# Side-chain replacements in an antibody Fv against a bacterial DUF4258 domain-containing protein

The target is a bacterial DUF4258 domain-containing protein: MEVLGYKISKHLERYLSGIRSFIKTEWIARVILEPEFVEEVSEEEVRLWKKIPEFGNRFLRVVVNPKDKIIITAFF

The starting Fv, with its heavy chain (HC) and light chain (LC) each numbered sequentially: VH: EVQLVQSGAEVKKPGSSVKVSCKASGYTFTSHWMHWVRQAPGQGLEWIGEIDPEYNYTNYNQKFKDRATLTVDKSTSTAYMELSSLRSEDTAVYYCAREEYDDQGADMFDIWGQGTLVTVSS VL: DIQMTQSPSSVSASVGDRVTITCKASQGIYIDLAWYQQKPGKSPKLLIYAAGKLGSGVPSRFSDSGSGTDFTLTISSLQPEDFATYFCQQLLERPRTFGGGTKVEIK

A model of the two together, with the target as the first chain:
Amino acid sequence: MEVLGYKISKHLERYLSGIRSFIKTEWIARVILEPEFVEEVSEEEVRLWKKIPEFGNRFLRVVVNPKDKIIITAFF
Amino acid sequence: EVQLVQSGAEVKKPGSSVKVSCKASGYTFTSHWMHWVRQAPGQGLEWIGEIDPEYNYTNYNQKFKDRATLTVDKSTSTAYMELSSLRSEDTAVYYCAREEYDDQGADMFDIWGQGTLVTVSS
Amino acid sequence: DIQMTQSPSSVSASVGDRVTITCKASQGIYIDLAWYQQKPGKSPKLLIYAAGKLGSGVPSRFSDSGSGTDFTLTISSLQPEDFATYFCQQLLERPRTFGGGTKVEIK
């Protein structure tokens, strides 16, 4: 599975399956494309946040490895 | 059988640090995230943080962010939690716990270590 | 942060009684809730997750119900080995948070 050319980590793929399918991949894409907050921890770890109006305006955090093009995790 | 075996009890002075180990066996260490939770005597459970052993991603409860450090050693399948600048209120049993998900992605802590008592006293 | 409020803080009951424990989240957590049993001197043990799924080896007398903010753990027929403290945990958001616990005492 890919989002914006990023591969989804095995952990995130399992986390989003089944009962958590309410977390939409378009929300993850939205956070990556237009984040409200960014923390560049290293060249292998960047953390991105954006409010998701469809989910109570809660912040969705997306953690990516931009070097290897992997989405490590996403969670509220 | 899946097991998490923690290091032994420790007695520490205020201002010092403690490093608790948690050795995993019976599963592929990098396939599951590890969590750390503490329990003060007679009290409830408090989440300290989490670590992804595959990507070395850590996330901390804000309360502990400046004092807690979570690490792993993949070669020994061992997770570590270090807590610095210890105070008497840090006296607690510290647990490691494995995050698991079922075939539908439901999340829980399915296996816990036996706990490590850390006592901070002058 | 999502606060988990658990009630009652303790209950005394006889073997065979139905025991009900409630857990209330300060915000909606969907079904992302787990229940743990902790006996004195022991680590927590998973009982129930995802609002109704039993952990491995957990007897069917344990059940839960609820979604959103209000959750209930039920022990349908209390057994002597059920003397323990029970905790709920939300797993929707970080930080992970637990209820304050409910001590079940056998008369």

Nothing here is measured: all structures and effects on binding are a model's predictions.

## Variant 1: HC E50W and HC G105D

Carrying HC E50W and HC G105D, the complex is predicted to be less stable than the starting design. Originally, HC E50 only grazes target F75, and HC G105 lies at the fringe of target R14, Y15, S17, I19 and R20. The variant cannot be placed reliably on the target, so its contacts are unknown. Both replacements add bulk and may crowd the interface, but neither can be blamed alone. The starting design remains the running best.

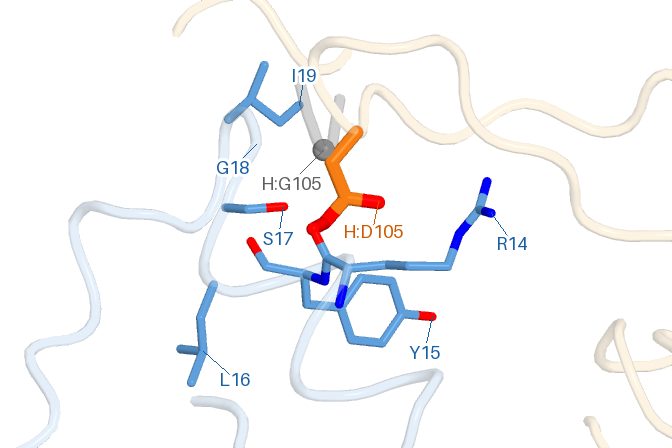
HC G105D near target residues R14 to I19, with the old side chain in gray, the new one in orange and target residues in blue. In every panel, a dashed line is a polar contact in that particular model; the text follows the consensus of the predictions, so the two can differ.

## Variant 2: HC Y57W

Predicted binding after HC Y57W is about unchanged. In CDR-H2, the tyrosine rests against target strand residues E45, R47, V63, T73 and F75 and hydrogen-bonds to R61. Tryptophan covers much the same surface, trading R47 for I72 and bonding to E45 instead of R61. Elsewhere, HC W33 loses its hydrogen bond to target H11. The gains and losses seem to balance, and the tyrosine stays.

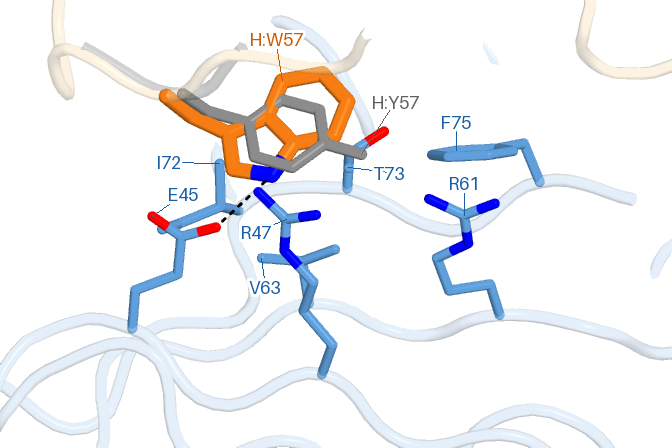
HC Y57W among target E45, R47, R61, V63, I72, T73 and F75.

## Variant 3: HC Y101I

HC Y101I improves modelled target engagement relative to the running best. This CDR-H3 tyrosine lies against H11 and R14 on a target helix and hydrogen-bonds to H11. Isoleucine keeps that packing and a backbone hydrogen bond to R14, and also reaches Y15. Target H11 now bonds to HC E99 instead of HC Y101 and HC W33, while LC R94 loses its backbone bond to target F76.

A side chain smaller than the aromatic ring may fit this helix more comfortably. HC Y101I is carried forward.

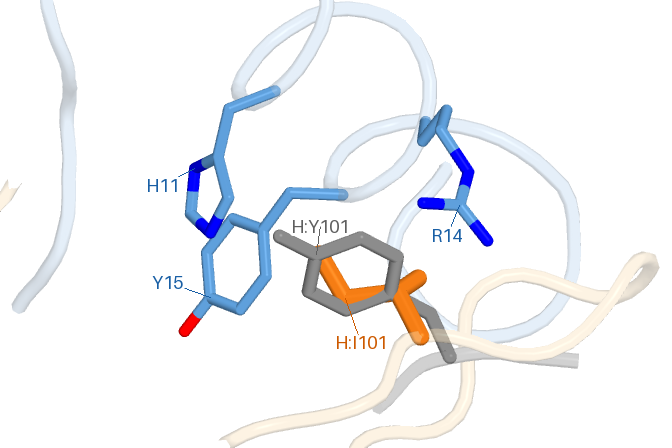
HC Y101I beside target H11, R14 and Y15.

## Variant 4: HC Q104D

With HC Q104D, the modelled complex appears about as stable as the running best. Glutamine and aspartate make the same backbone-to-backbone hydrogen bond from CDR-H3 to target loop residue I19. That bond uses no side-chain atoms, which probably explains why a shorter, charged residue is tolerated. The glutamine is retained.

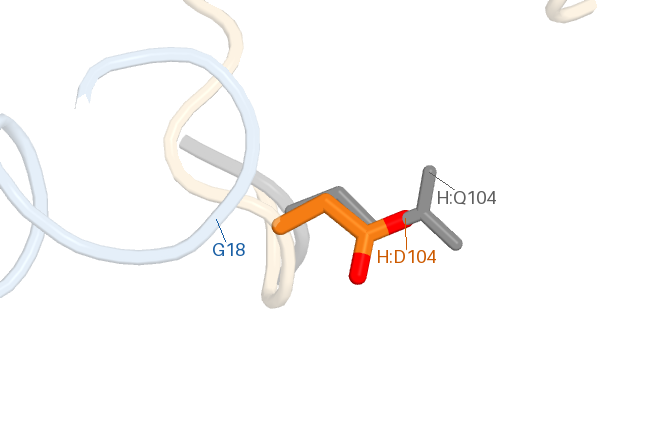
HC Q104D beside target G18.

## Variant 5: HC N59R and HC E99D

After HC N59R and HC E99D, predicted binding is greatly reduced. In the running best, HC N59 in CDR-H2 hydrogen-bonds to target R61, and HC E99 in CDR-H3 to target H11. No trustworthy arrangement emerges for the variant, so any explanation is tentative. Arginine could bring a long, positive side chain up against R61, while aspartate could be too short to reach H11. Their effects cannot be separated, and neither is kept.

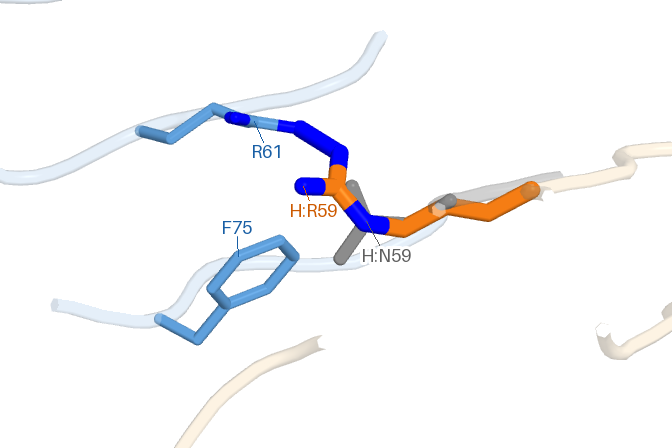
HC N59R near target R61 and F75.

## Variant 6: LC D32L

The computed effect of LC D32L is better target engagement than the running best. The CDR-L1 aspartate forms a salt bridge with target R20. Leucine gives this up and packs against both I19 and R20, and the gain comes despite LC R96 now lying near the like charge of R20.

Arginine has a hydrocarbon stem as well as a charged tip. Covering that stem and the neighbouring isoleucine plausibly repays more than a salt bridge that competes with water. LC D32L joins HC Y101I in the running best.

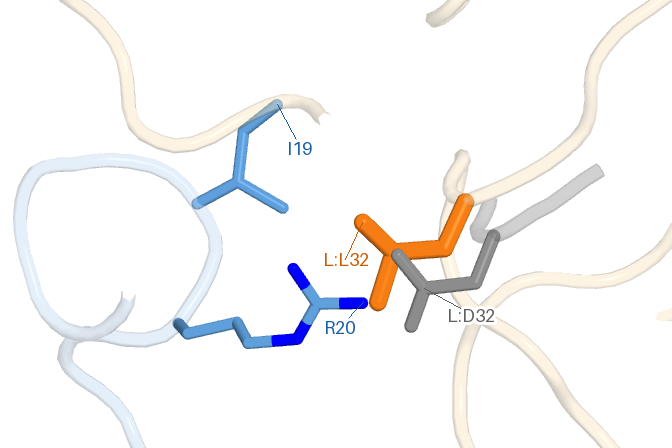
LC D32L beside target I19 and R20.

## Variant 7: HC T58W

Carrying HC T58W, the complex is expected to be roughly as stable as the running best. This CDR-H2 position hydrogen-bonds to target R47 through its backbone. Tryptophan preserves the bond and adds packing against R47, while LC L92 loses contact with target F22. The larger side chain brings no evident net benefit, and the threonine stays.

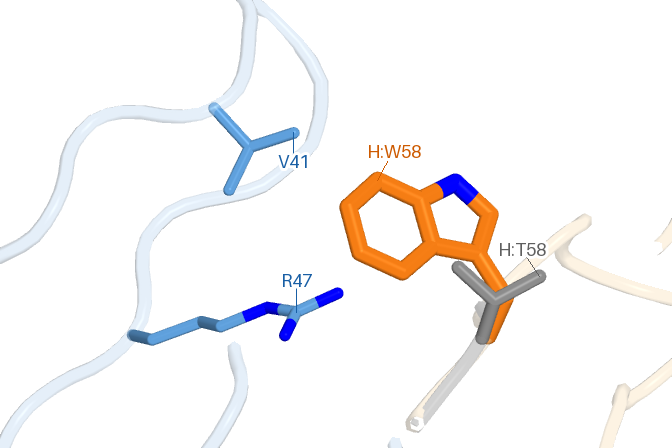
HC T58W near target V41 and R47.

## Variant 8: HC S31D and LC Y30L

Binding after HC S31D and LC Y30L is predicted to improve. In CDR-H1, serine and aspartate alike only brush target R14. In CDR-L1, the tyrosine touches target F22 and F55, whereas leucine keeps only F22.

These contacts do not explain the gain. Aspartate might attract R14 from a distance, or leucine might sit more easily against F22, but neither replacement is tested alone. Both are carried forward.

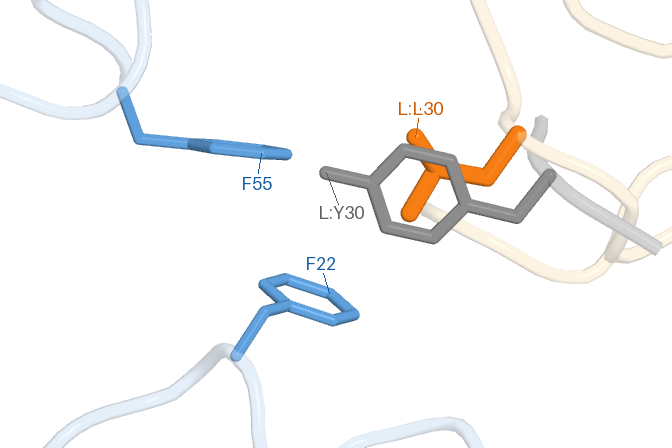
LC Y30L with target F22 and F55.

## Variant 9: HC Y57L and LC R94K

Together, HC Y57L and LC R94K leave predicted engagement comparable to the running best. Leucine keeps target V63 and picks up I72, but gives up the tyrosine's packing with R47, T73 and F75 and its hydrogen bond to R61. In CDR-L3, lysine preserves the arginine's contact with target F75 and backbone bond to F76, while the hydrogen bond to target Y15 passes to LC R96.

An aromatic ring at HC 57 thus seems dispensable, at least in this pairing. Neither replacement is adopted.

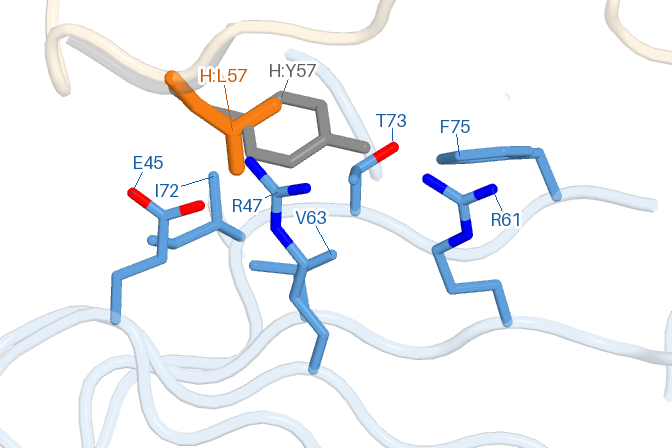
HC Y57L among target E45, R47, R61, V63, I72, T73 and F75.

## Variant 10: HC I101M

With HC I101M, the computed complex looks about as stable as the running best. Methionine reproduces isoleucine's packing against target H11, R14 and Y15 and its backbone bond to R14, suggesting that either shape suits the helix. Elsewhere, HC G105 gains a backbone bond to target R20. Lost are the HC E100 salt bridge to target R14, the LC G28 backbone bond to target R58 and the LC L92 contact with target F55. Isoleucine remains.

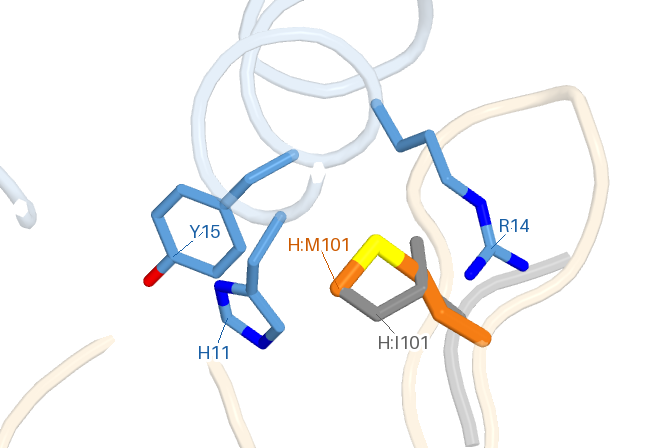
HC I101M beside target H11, R14 and Y15.

## Variant 11: LC L32I and LC E93R

Modelled binding after LC L32I and LC E93R is essentially unchanged. Isoleucine covers target I19 and R20 as leucine does. In CDR-L3, the glutamate's salt bridge to target R58 and packing with F76 give way to an arginine near R58's like charge. The backbone bonds from LC G28 to R58 and LC R94 to F76 also go, as does LC L92 packing with F55, while HC G105 gains a backbone bond to R20.

The contacts do not show why these losses cost so little. The running best stands.

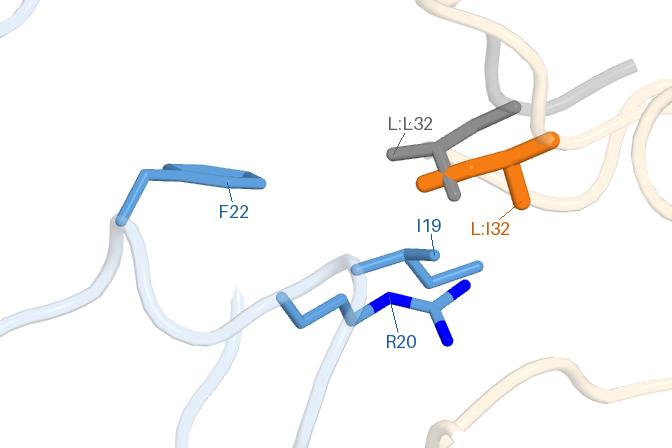
LC L32I near target I19, R20 and F22.

## Variant 12: HC W33Q

HC W33Q has little predicted effect on target engagement. The CDR-H1 tryptophan lies against target H11 and T73. Glutamine lets go of T73 but still touches H11 and adds a hydrogen bond to it, while HC Y55 gains contact with target S9. The polar bond may make up for the lost ring surface. The running best keeps its tryptophan.

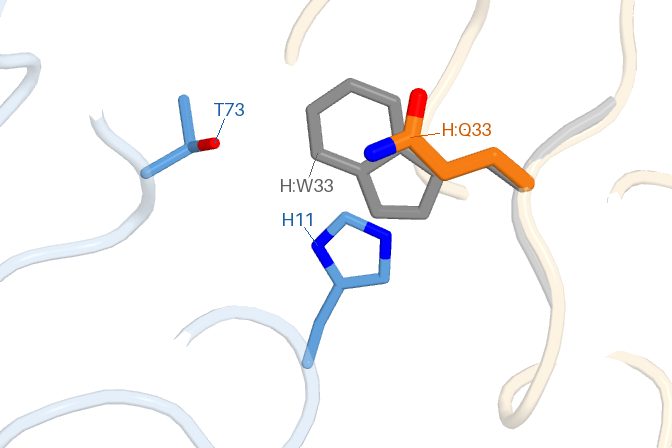
HC W33Q with target H11 and T73.

## Variant 13: LC L91G

Carrying LC L91G, the complex is predicted to be about as stable as the running best. This CDR-L3 residue holds target R20 through a backbone hydrogen bond that glycine also makes, so the side chain probably contributes little. HC G105 gains a backbone bond to R20, while LC G28 and LC L92 lose their respective contacts with target R58 and F55. The leucine stays.

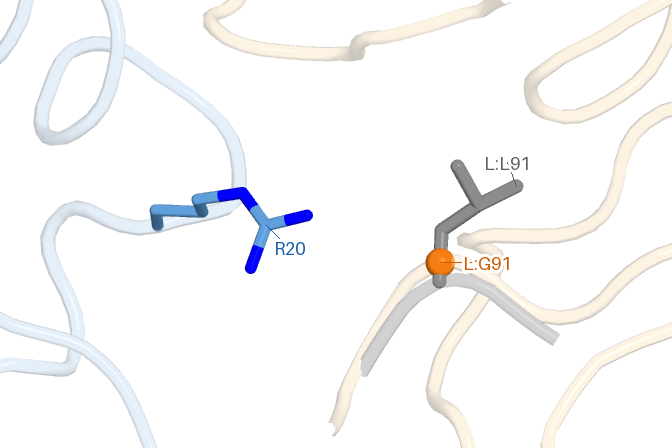
LC L91G beside target R20.

## Variant 14: HC I101D and HC Q104E

After HC I101D and HC Q104E, computed binding is much the same. Aspartate exchanges isoleucine's helix packing and backbone bond for a salt bridge to target R14, and HC E100 loses its own bridge to that residue. Glutamate at HC 104 loses the backbone bond to target I19 and scarcely meets it. Meanwhile, HC D107 gains packing with target Y15 and LC L30 with target F55, as LC L32 slips off target R20.

Such compensation may be why HC 101 need not be hydrophobic in this pairing. Neither replacement is kept.

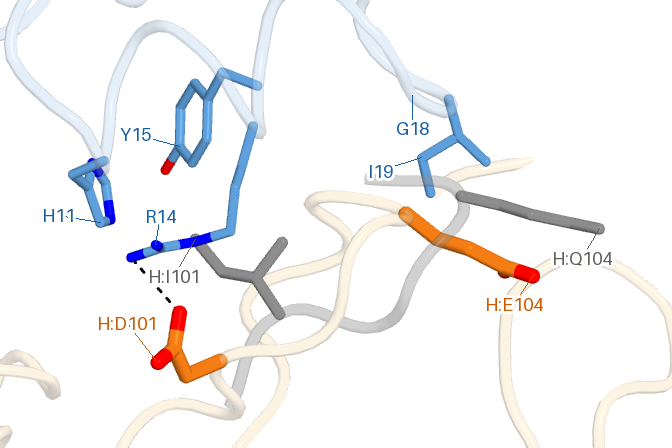
HC I101D and HC Q104E with target H11, R14, Y15, G18 and I19.

## Variant 15: HC W33Y and HC A106Y

HC W33Y with HC A106Y reduces modelled engagement relative to the running best. Tyrosine at HC 33 keeps target H11 but loses T73. In CDR-H3, tyrosine at HC 106 packs against target I19, which alanine hardly reaches. HC Y55 gains contact with target S9, but HC Y57 loses its packing with target R47 and its hydrogen bond to R61.

Similar losses are tolerated in other variants, so they do not readily explain the decline. Added bulk at HC 106 may shift the fit, although its effect is not isolated. Both replacements are dropped.

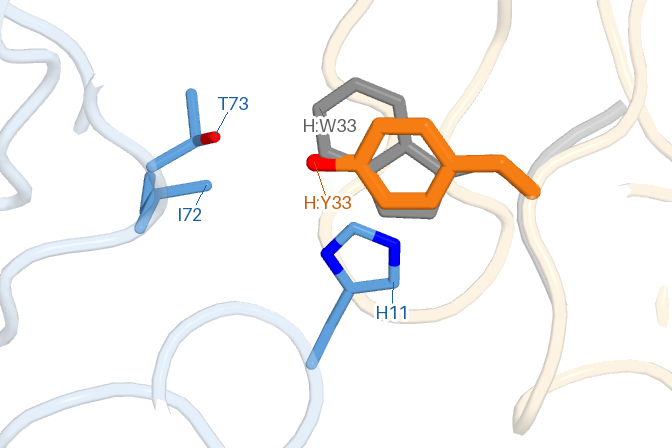
HC W33Y near target H11, I72 and T73.

## The overall best design

Variant 8 is the overall best, carrying HC S31D, HC Y101I, LC Y30L and LC D32L. It is predicted to bind far better than the starting design, with moderate confidence in the modelled interface.

Its sequence: VH: EVQLVQSGAEVKKPGSSVKVSCKASGYTFTDHWMHWVRQAPGQGLEWIGEIDPEYNYTNYNQKFKDRATLTVDKSTSTAYMELSSLRSEDTAVYYCAREEIDDQGADMFDIWGQGTLVTVSS VL: DIQMTQSPSSVSASVGDRVTITCKASQGILILLAWYQQKPGKSPKLLIYAAGKLGSGVPSRFSDSGSGTDFTLTISSLQPEDFATYFCQQLLERPRTFGGGTKVEIK

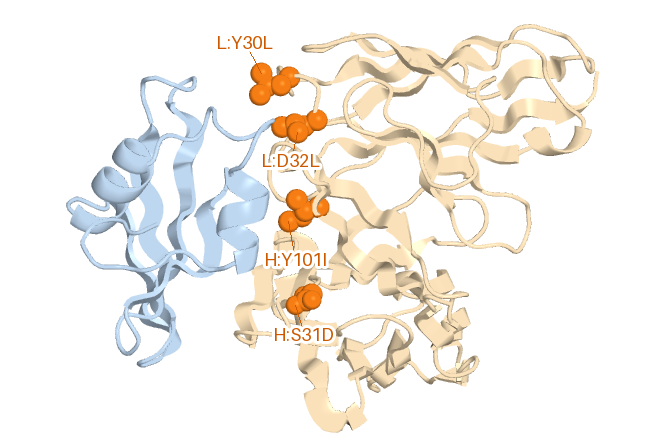
The whole final complex, with the target in pale blue, the binder in pale orange and the side chains that differ from the start as orange spheres.

## What this target wants from a binder

At the target helix bearing H11, R14 and Y15, the predictions favor a side chain less bulky than tyrosine at HC 101, with isoleucine and methionine faring alike. Around it, HC E99 hydrogen-bonds to H11, HC E100 pairs with R14, and either tryptophan or glutamine at HC 33 meets H11.

Across the target's strands, HC Y55 covers I70 and I72, HC Y57 covers R47, V63, T73 and F75, and HC N59 offers R61 a neutral hydrogen-bonding partner. HC 57 also accepts tryptophan, or leucine alongside LC R94K.

At the target loop bearing I19, R20 and F22, the predictions favor an aliphatic CDR-L1: leucine or isoleucine at LC 32, next to LC I31, and leucine at LC 30 when paired with HC S31D. CDR-L3 adds contacts from LC L92, LC E93 and LC R94 to target F55, R58, F75 and F76. HC 58, HC 104 and LC 91 bond through their backbones and gain nothing from the replacements tried.

The combinations to avoid are HC E50W with HC G105D and HC W33Y with HC A106Y, both of which enlarge a small CDR-H3 residue, and above all HC N59R with HC E99D, which alters the polar partners of target R61 and H11.